The target is a GCN5-related N-acetyltransferase from Algoriphagus, or possibly one domain of it. The site spans a helical surface, neighbouring strands and their connecting loops.

Target sequence: MFYDLLYRPRKSRFEIEVEDHVYAYIYFRKNEDRFELFFTFVPEEFRGKGIGEDLVLKTLDFIKKSGWQEIATCPFILAIKSKVARSHPRRSNRQFQSV

Starting nanobody (VHH): QVQLQESGGGSVQAGGSLTLSCAASGYTSSNYVRGWFRQAPGKENEGVAAIESSTGDTTYADSVKGRFTISRDNAKDTVYLRMNSLKPEDTAIYYCASVDIDEDFDPSDTYWGQGTQVTVSS

The predicted pose of the binder on its target:
């Protein structure tokens, strides 16, 4: 699935349009240079298709490339981040990991 | 499938404390992210604290950091939210939510409790 990420600061959300006028989205609060990502929604008809993960990964990538920080308080976002970290362990960290 | 039951809500004066519990049943996964959302009248549902089972890592919303503490008791399959220095702005329905991360998952794999009311009077 190929969805463009839309940044909607007036609605305080990142979104993708999964169908004409139908959106999956992440709500945020922004202070200084940090996004607090606190809620994720995927329309029921579009669940189970990887759309929520795609939305989260694109949002995190957008924030990173923009030079901003993020924290996530939404368990789904945190679960996605954990899944990615376990699938692609940091190899350079073996030399510098504390024991 | 997992079932979540919240408890510990109630009414307190500003500056008071409450501890919420979220007991899981029917659950077999040892890898999860669990947390608490809250929804105040006329506001969006917002995540306030979460804990990852494998690392013990915790995350807090800025509005509750230093006042709220999330913890777990794996032997009881229970997650707690200790809320200190409560403010009227903390008044909301608090929901427990859980995502299993042992296997492939998607957003529809989020399990929700039924919610418990917290009311903080000024």
């Amino acid at each position: 699935m190929f969805y463009d990420l839309l940044y909607r600061p007036r609605k305080s959300r990142f979104e993708i349009e999964v169908e004409d006028h139908v959106y999956a989205y992440i709500y945020f609060r922004k202070n200084e240079d940090r996004f607090e990502l606190f809620f994720t929604f995927v329309p029921e008809e579009f669940r189970g298709k990887g759309i929520g993960e795609d939305l989260v990964l694109k949002t995190l990538d957008f924030i990173k490339k923009s030079g901003w920080q993020e924290i996530a308080t939404c368990p789904f976002i945190l679960a996605i981040k954990s899944k990615v970290a376990r699938s692609h362990p940091r190899r350079s960290n073996r030399q510098f990991q504390s024991v | 499938q997992v079932q979540l039951q919240e408890s510990g809500g109630g009414s307190v004066q500003a500056g008071g404390s409450l501890t919420l519990s979220c007991a899981a049943s029917g659950y077999t996964s040892s890898n999860y992210v669990r947390g608490w959302f809250r929804q105040a009248p006329g506001k969006e549902n917002e995540g306030v604290a979460a804990i990852e089972s494998s690392t013990g890592d915790t995350t807090y919303a800025d509005s509750v950091k230093g006042r709220f503490t999330i913890s777990r008791d794996n032997a009881k399959d229970t997650v707690y939210l200790r809320m200190n220095s409560l403010k009227p702005e903390d008044t909301a329905i608090y929901y427990c939510a859980s995502v299993d991360i042992d296997e492939d998952f998607d957003p529809s794999d989020t399990y929700w409790g039924q919610g418990t009311q917290v009311t903080v009077s000024s």

Numbering is sequential along each chain and follows no antibody scheme. Initially, the binder's framework lies against the target's strands around F38 and F39, while its CDR loops cover the helix from P75 to R86 and reach the loop at R47 and G48. All structures and effects on binding are computed, not measured. Each candidate changes the parent sequence, the best binder up to that point, and its changes are dropped unless stated otherwise.

## Candidate 1: E52H

Binder E52, in CDR2, hydrogen-bonds to target S82. With E52H, the nanobody is predicted to be a much looser binder than the parent sequence. No reliable pose emerges, suggesting that histidine's ring is a poor substitute for a carboxylate beside this serine.

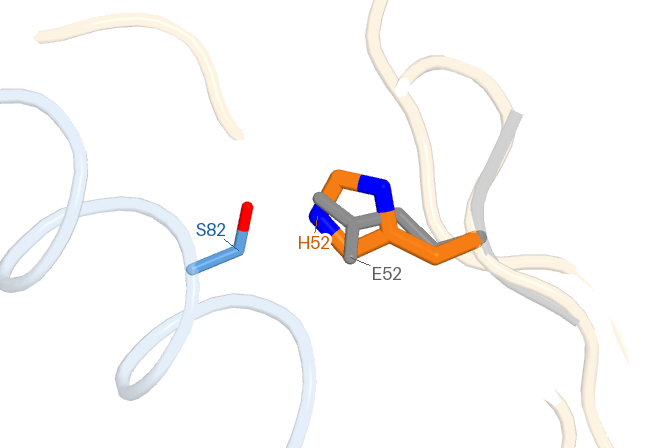
E52H near target S82, with the variant overlaid on the parent pose; the old side chain is gray, the new one orange and target residues blue. Here and below, any dashes link polar atoms that lie close in one sampled model; the text goes by what most predictions agree on, which may be fewer bonds.

## Candidate 2: I101F + F105D + D106E

In CDR3, binder I101 touches target A79 and hydrogen-bonds through its backbone to R86. Binder F105 rests on target A79, I80 and K83, and binder D106 on target G48. In this variant, the predicted bond with the target is far weaker, and the pose is uncertain. Placing a charge on a largely nonpolar patch at 105 may be costly, but the changes cannot be separated.

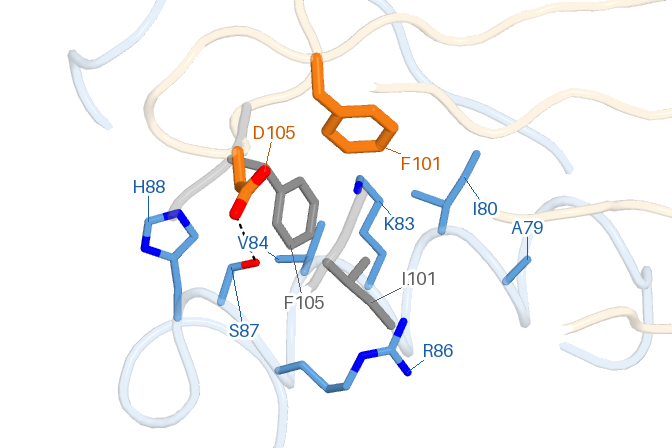
F105D and I101F with target A79, I80, K83 and R86.

## Candidate 3: E52L + P107Y + S108A

Binder E52 bonds to target S82, while P107 and S108 in CDR3 meet target F76 and R47, respectively. Carrying these changes, the modelled complex appears much less stable, with no dependable binding geometry. Leucine cannot keep the side-chain hydrogen bond and tyrosine adds considerable bulk, so either could contribute.

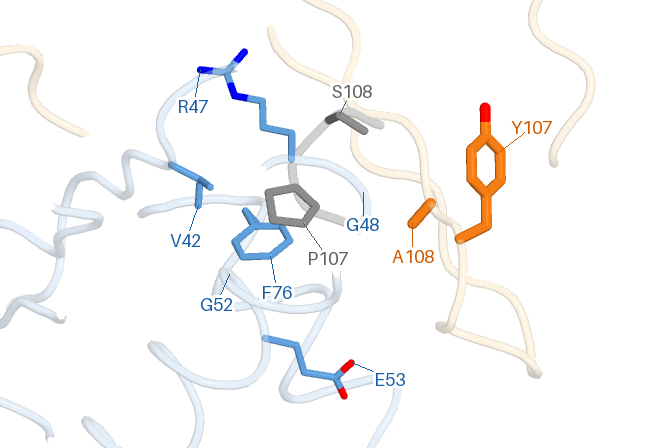
P107Y and S108A overlaid on the parent pose, near target R47 and F76.

## Candidate 4: T59I

Binder T59, in CDR2, only grazes target A72, T73 and L78. T59I gives a looser predicted binder. Isoleucine settles against target I71 and L78, but binder G47 loses its backbone hydrogen bond to target T73. The added packing apparently does not repay the disturbance to the framework.

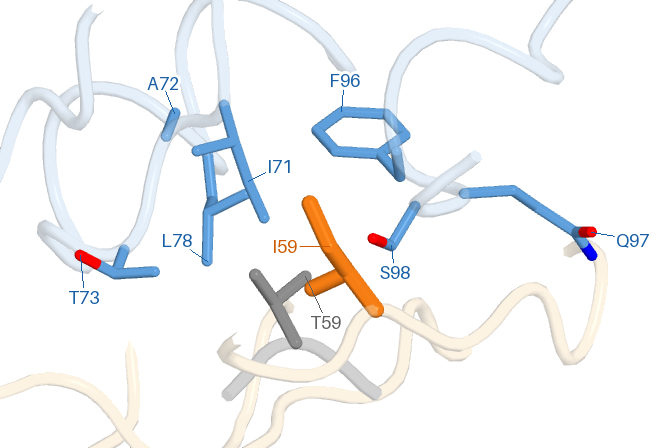
T59I with target I71, A72, T73 and L78.

## Candidate 5: T110V

Binder T110, in CDR3, makes slight contact with target F76. In the T110V variant, computed binding is weaker. Valine is equally peripheral. Binder D106 gains contact with target R47, but binder F37 and F105 lose target F39 and K83, respectively. The missing hydroxyl may act indirectly, through loop shape.

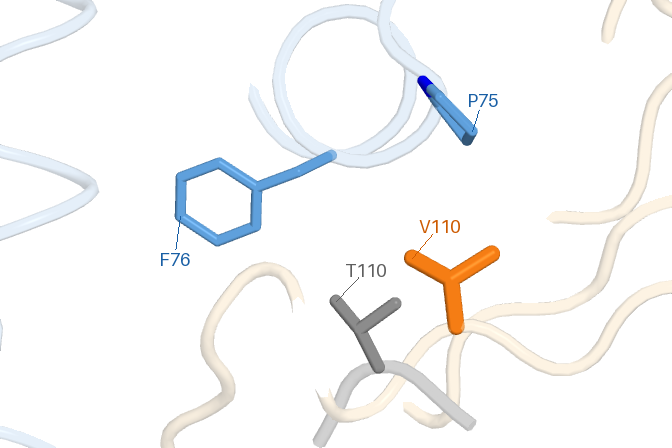
T110V with target P75 and F76.

## Candidate 6: D106E

Binder D106 lies against target G48. Carrying D106E, the complex is predicted to be far less stable and cannot be placed with confidence. The charge is unchanged, so the extra methylene probably fits poorly against this glycine-rich target loop.

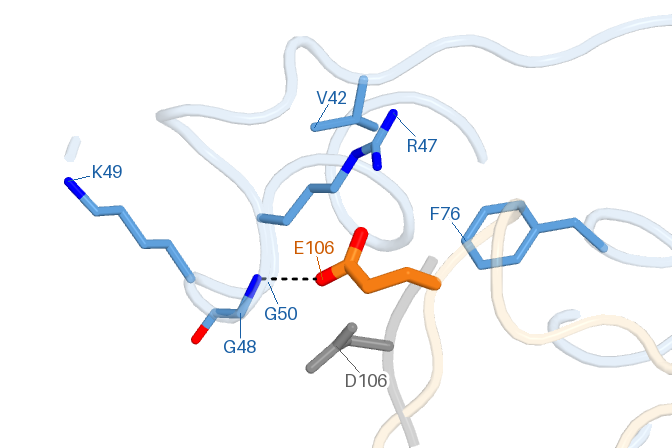
D106E beside target R47, G48, K49 and G50.

## Candidate 7: V33G + F105P + P107Y

Binder V33, in CDR1, sits on target P75, L78 and A79. Binder F105 covers target A79, I80 and K83, and binder P107 meets target F76. The resulting nanobody is expected to bind much more loosely, and its pose is unresolved. Glycine and proline would strip nonpolar cover from the helix, though no single change can be blamed.

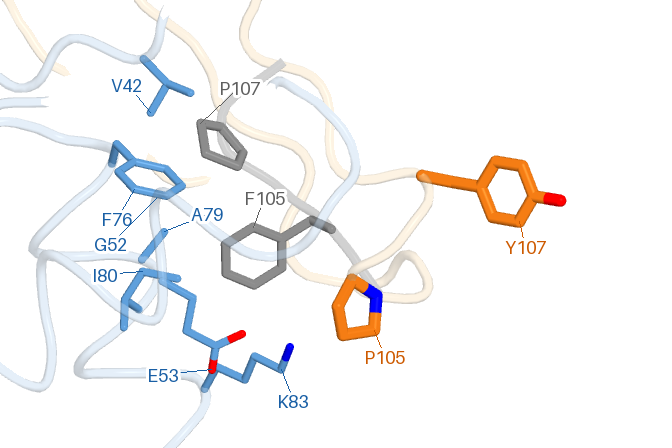
F105P and P107Y overlaid on the parent pose, near target F76, A79, I80 and K83.

## Candidate 8: D102T

Binder D102, in CDR3, has no persistent contact with the target. In the D102T variant, the predicted bond is stronger, and this becomes the parent sequence. Threonine only brushes target K83, but binder I101 now packs against K83 and the backbone of binder E103 hydrogen-bonds to it. Binder D106 also reaches target R47. Removing a charge from this acidic loop may help it settle.

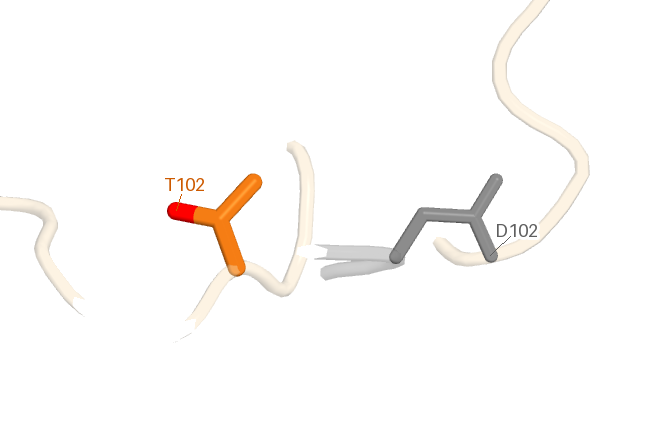
D102T, with the old binder overlaid on the new pose and no target residue close enough to draw.

## Candidate 9: A50I

Binder A50, in CDR2, lightly touches target T73, P75 and L78. Carrying A50I, the modelled complex appears much less stable. Isoleucine packs against target L78, but binder F37 and N45 lose target F39, and the backbone pairing of binder G47 with target F38 breaks. The larger side chain probably wedges the framework off the strand.

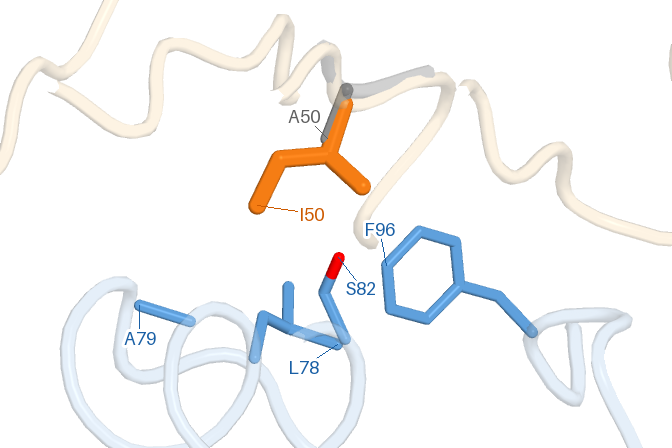
A50I near target L78, A79 and S82, with the old binder overlaid on the new pose.

## Candidate 10: S108I

Binder S108 now only skims target R47. S108I yields a looser predicted binder, with isoleucine making no lasting contact. Binder I101 gains a backbone hydrogen bond to target R86, but binder D106 loses both target R47 and its hydrogen bond to the G48 backbone, and binder P107 leaves target T40. A branched nonpolar residue seems to displace this stretch of CDR3.

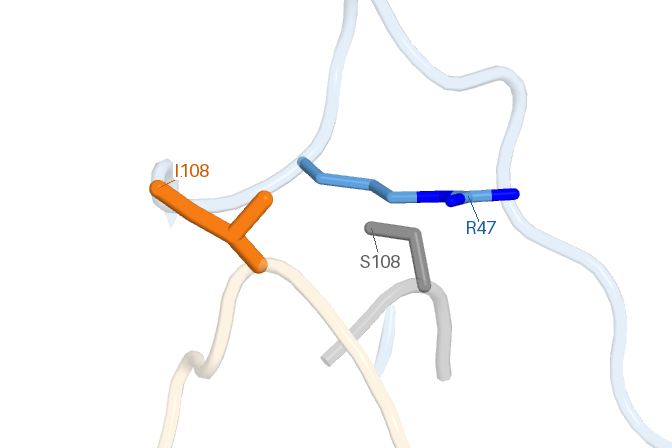
S108I near target R47, with the old binder overlaid on the new pose.

## Candidate 11: V33I + F105Y + D106E

Binder V33 and F105 both cover the target helix, with F105 now also reaching target F76. Binder D106 touches target R47 and bonds to the G48 backbone. In this variant, predicted binding is far weaker, without a trustworthy pose. D106E was similarly damaging alone, so the result says little about V33I or F105Y.

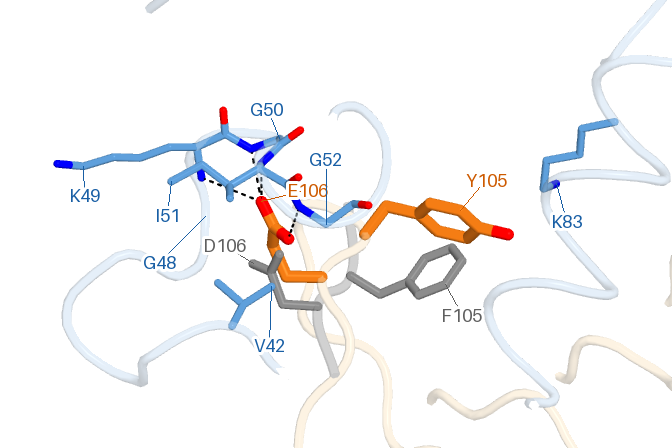
D106E and F105Y with target G48, K49, G50 and K83.

## Candidate 12: T102A

Binder T102 makes marginal contact with target K83. Carrying T102A, the complex is computed to be much less stable. Alanine has no consistent contact, binder I101 loses target K83, and binder D109 loses a salt bridge to target R47. Direct contacts do not explain so large an effect. Charge removal alone evidently falls short, and a polar side chain may help organize the loop.

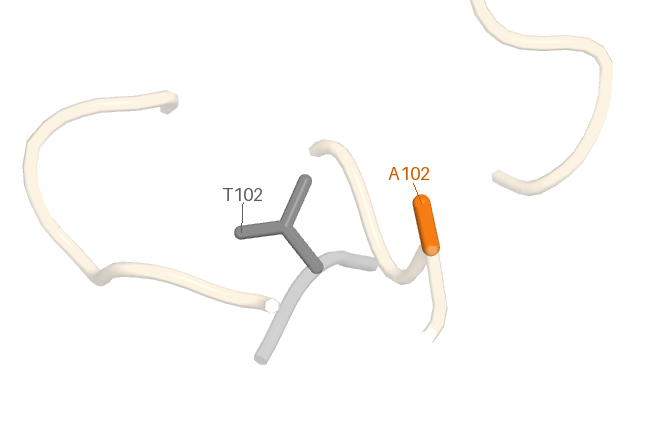
T102A, with no target residue close enough to draw.

## Candidate 13: P107E

Binder P107 rests against target T40, V42 and F76. P107E produces a tighter predicted binder and joins the parent sequence. Glutamate contacts target V42, R47, G52 and F76 and hydrogen-bonds to the G52 backbone. Binder D106 packs against target G48, and binder E46 no longer sits near the like-charged target E36, although binder I101 and E103 lose their interactions with target K83. Glutamate's reach and ability to accept hydrogen bonds probably suit this pocket.

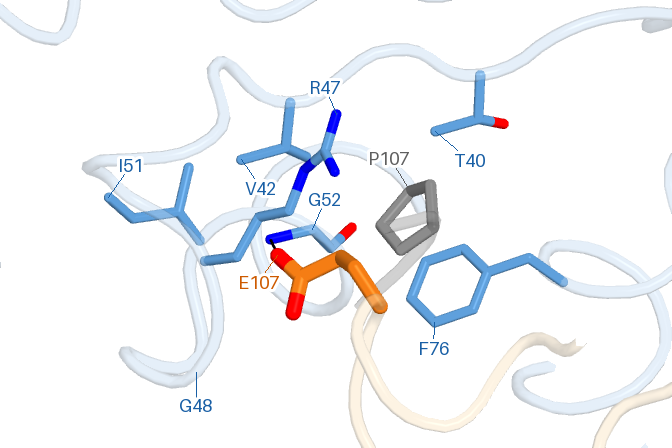
P107E with target T40, V42, R47, G52 and F76.

## Candidate 14: V33F + T59S + E107I

Binder V33 covers target P75, L78 and A79, binder T59 now touches target T73, and binder E107 bonds to the backbone of target G52. In this variant, the bond with the target is predicted to be far weaker, and no clear pose forms. Phenylalanine may crowd the helix and isoleucine cannot supply glutamate's hydrogen bond, but neither effect is isolated.

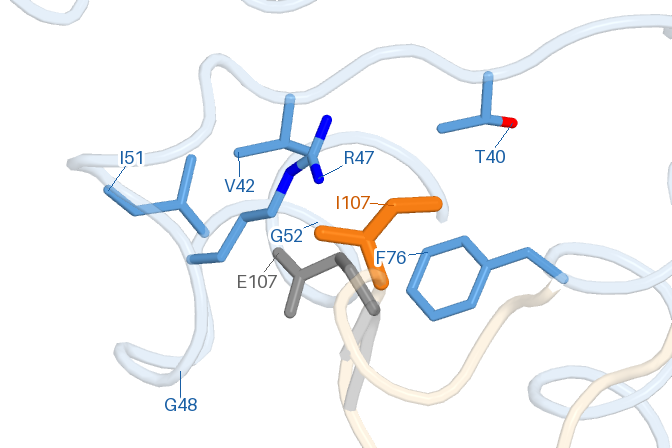
E107I with target V42, R47, G52 and F76.

## Candidate 15: E52D + V99Q + F105R

Binder E52 bonds to target S82, V99 in CDR3 lies on target P75 and A79, and binder F105 spans target F76, A79, I80 and K83. Carrying these changes, the modelled complex appears far less stable, and its geometry is uncertain. Glutamine and arginine put polar groups on nonpolar surface, and arginine may repel target K83, although individual contributions are unknown.

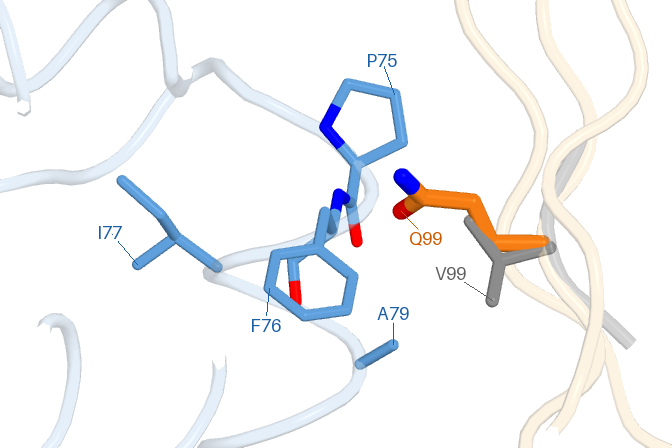
V99Q overlaid on the parent pose, near target P75, F76 and A79.

## Candidate 16: E52D + A97V + F105I

Binder E52 and F105 make the same contacts as above, while A97, in CDR3, scarcely reaches target P75. The resulting nanobody is a tighter predicted binder, and all three changes enter the parent sequence. Binder D52 keeps the bond to target S82, and binder V97 packs against target P75. Binder I105 retains phenylalanine's contacts and adds a backbone hydrogen bond to target E53, while binder I101 and E103 regain target K83. A closer aliphatic fit to the helix is plausible, but the gain belongs to the combination.

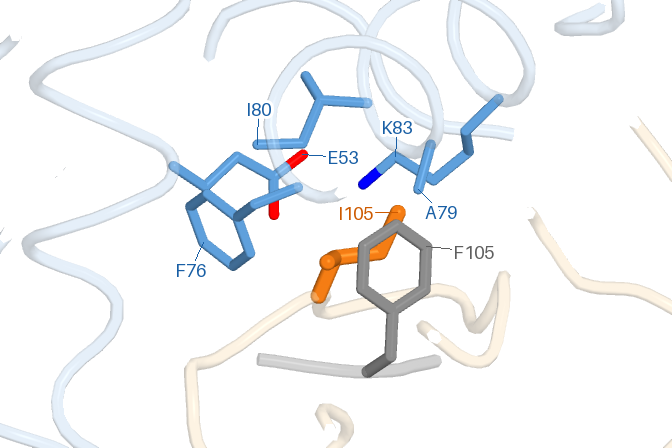
F105I with target E53, F76, A79, I80 and K83.

## Candidate 17: T102Q

Binder T102 still only brushes target K83. In the T102Q variant, predicted binding is about as strong as in the parent sequence, which is retained. Glutamine touches K83 just as lightly, and binder T59 loses contact with target L78. Together with the aspartate and alanine results, this suggests a preference for an uncharged polar residue.

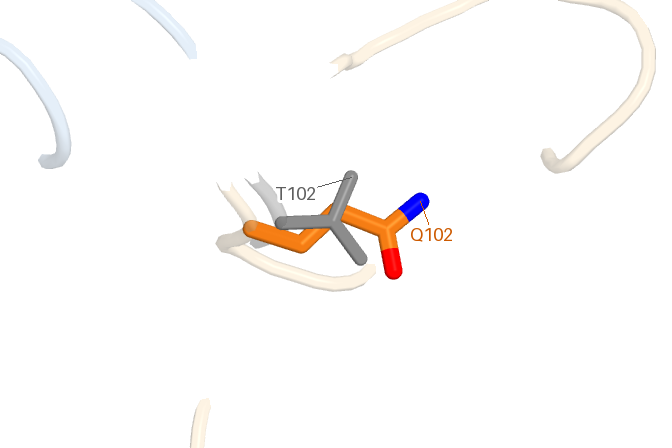
T102Q, with no target residue near enough to be shown.

## Candidate 18: E103K + I105F + E107P

Binder E103 and I105 make backbone hydrogen bonds to target K83 and E53, respectively. I105 also covers the helix, while binder E107 now packs only against target V42. Carrying these changes, the complex is predicted to be much less stable. Binder K103 and F105 make only glancing contacts, and binder P107 meets target F76. Binder T59 trades target I71 and L78 for a bond to the A72 backbone, binder G47 loses its bond to target T73, and binder E46 again approaches target E36. Lysine may repel target K83, but its effect cannot be separated from the two reversions.

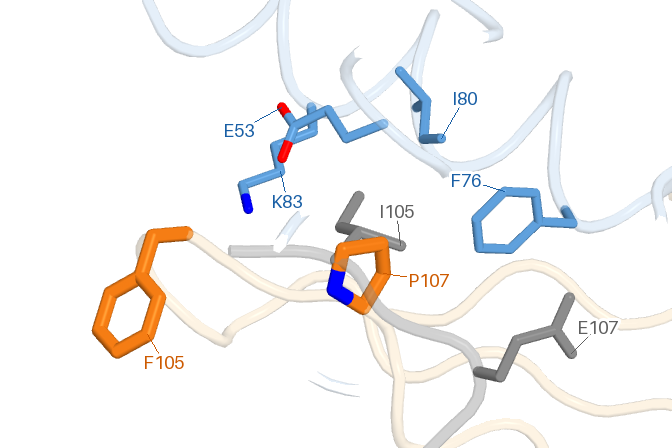
I105F and E107P near target E53, F76, I80 and K83, with the old binder overlaid on the new pose.

## Resulting design

The best design is candidate 16, which carries E52D + A97V + D102T + F105I + P107E. It is predicted to bind far better than the starting nanobody, with a confidently modelled interface.

Final sequence: QVQLQESGGGSVQAGGSLTLSCAASGYTSSNYVRGWFRQAPGKENEGVAAIDSSTGDTTYADSVKGRFTISRDNAKDTVYLRMNSLKPEDTAIYYCVSVDITEDIDESDTYWGQGTQVTVSS

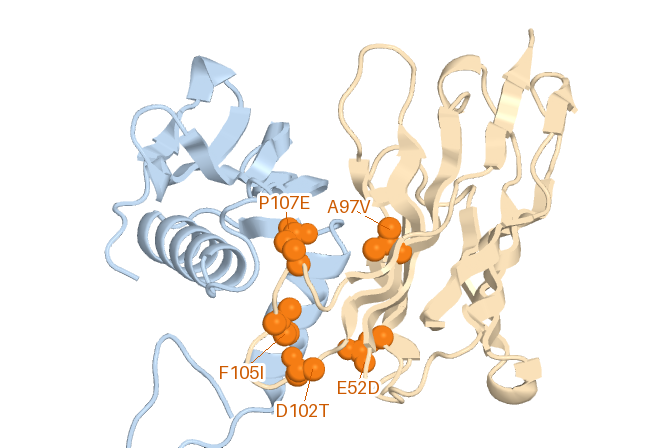
The whole final complex, with the target pale blue, the binder pale orange and side chains that differ from the start as orange spheres.

The predictions favor nonpolar cover of the target helix from P75 to K83, supplied by binder V33, V97, V99, I101 and I105. They also favor a framework seated against the strands, with binder F37 and N45 on target F39, binder G47 paired with target F38, and salt bridges from binder E46 and D62 to target R29 and R34.

Around this core, the favored binder residues are a carboxylate at 52 for target S82, aspartate at 106 for the target G48 backbone, glutamate at 107 near target V42, and uncharged, polar threonine or glutamine at 102.

The predictions disfavor isoleucine at binder positions 50, 59 and 108, valine at 110, histidine at 52, alanine at 102 and glutamate at 106. Charged residues at 105 also look unfavorable, although they appear only in combinations. Added packing seems worthwhile only when it preserves the backbone hydrogen bonds that seat the framework and CDR3.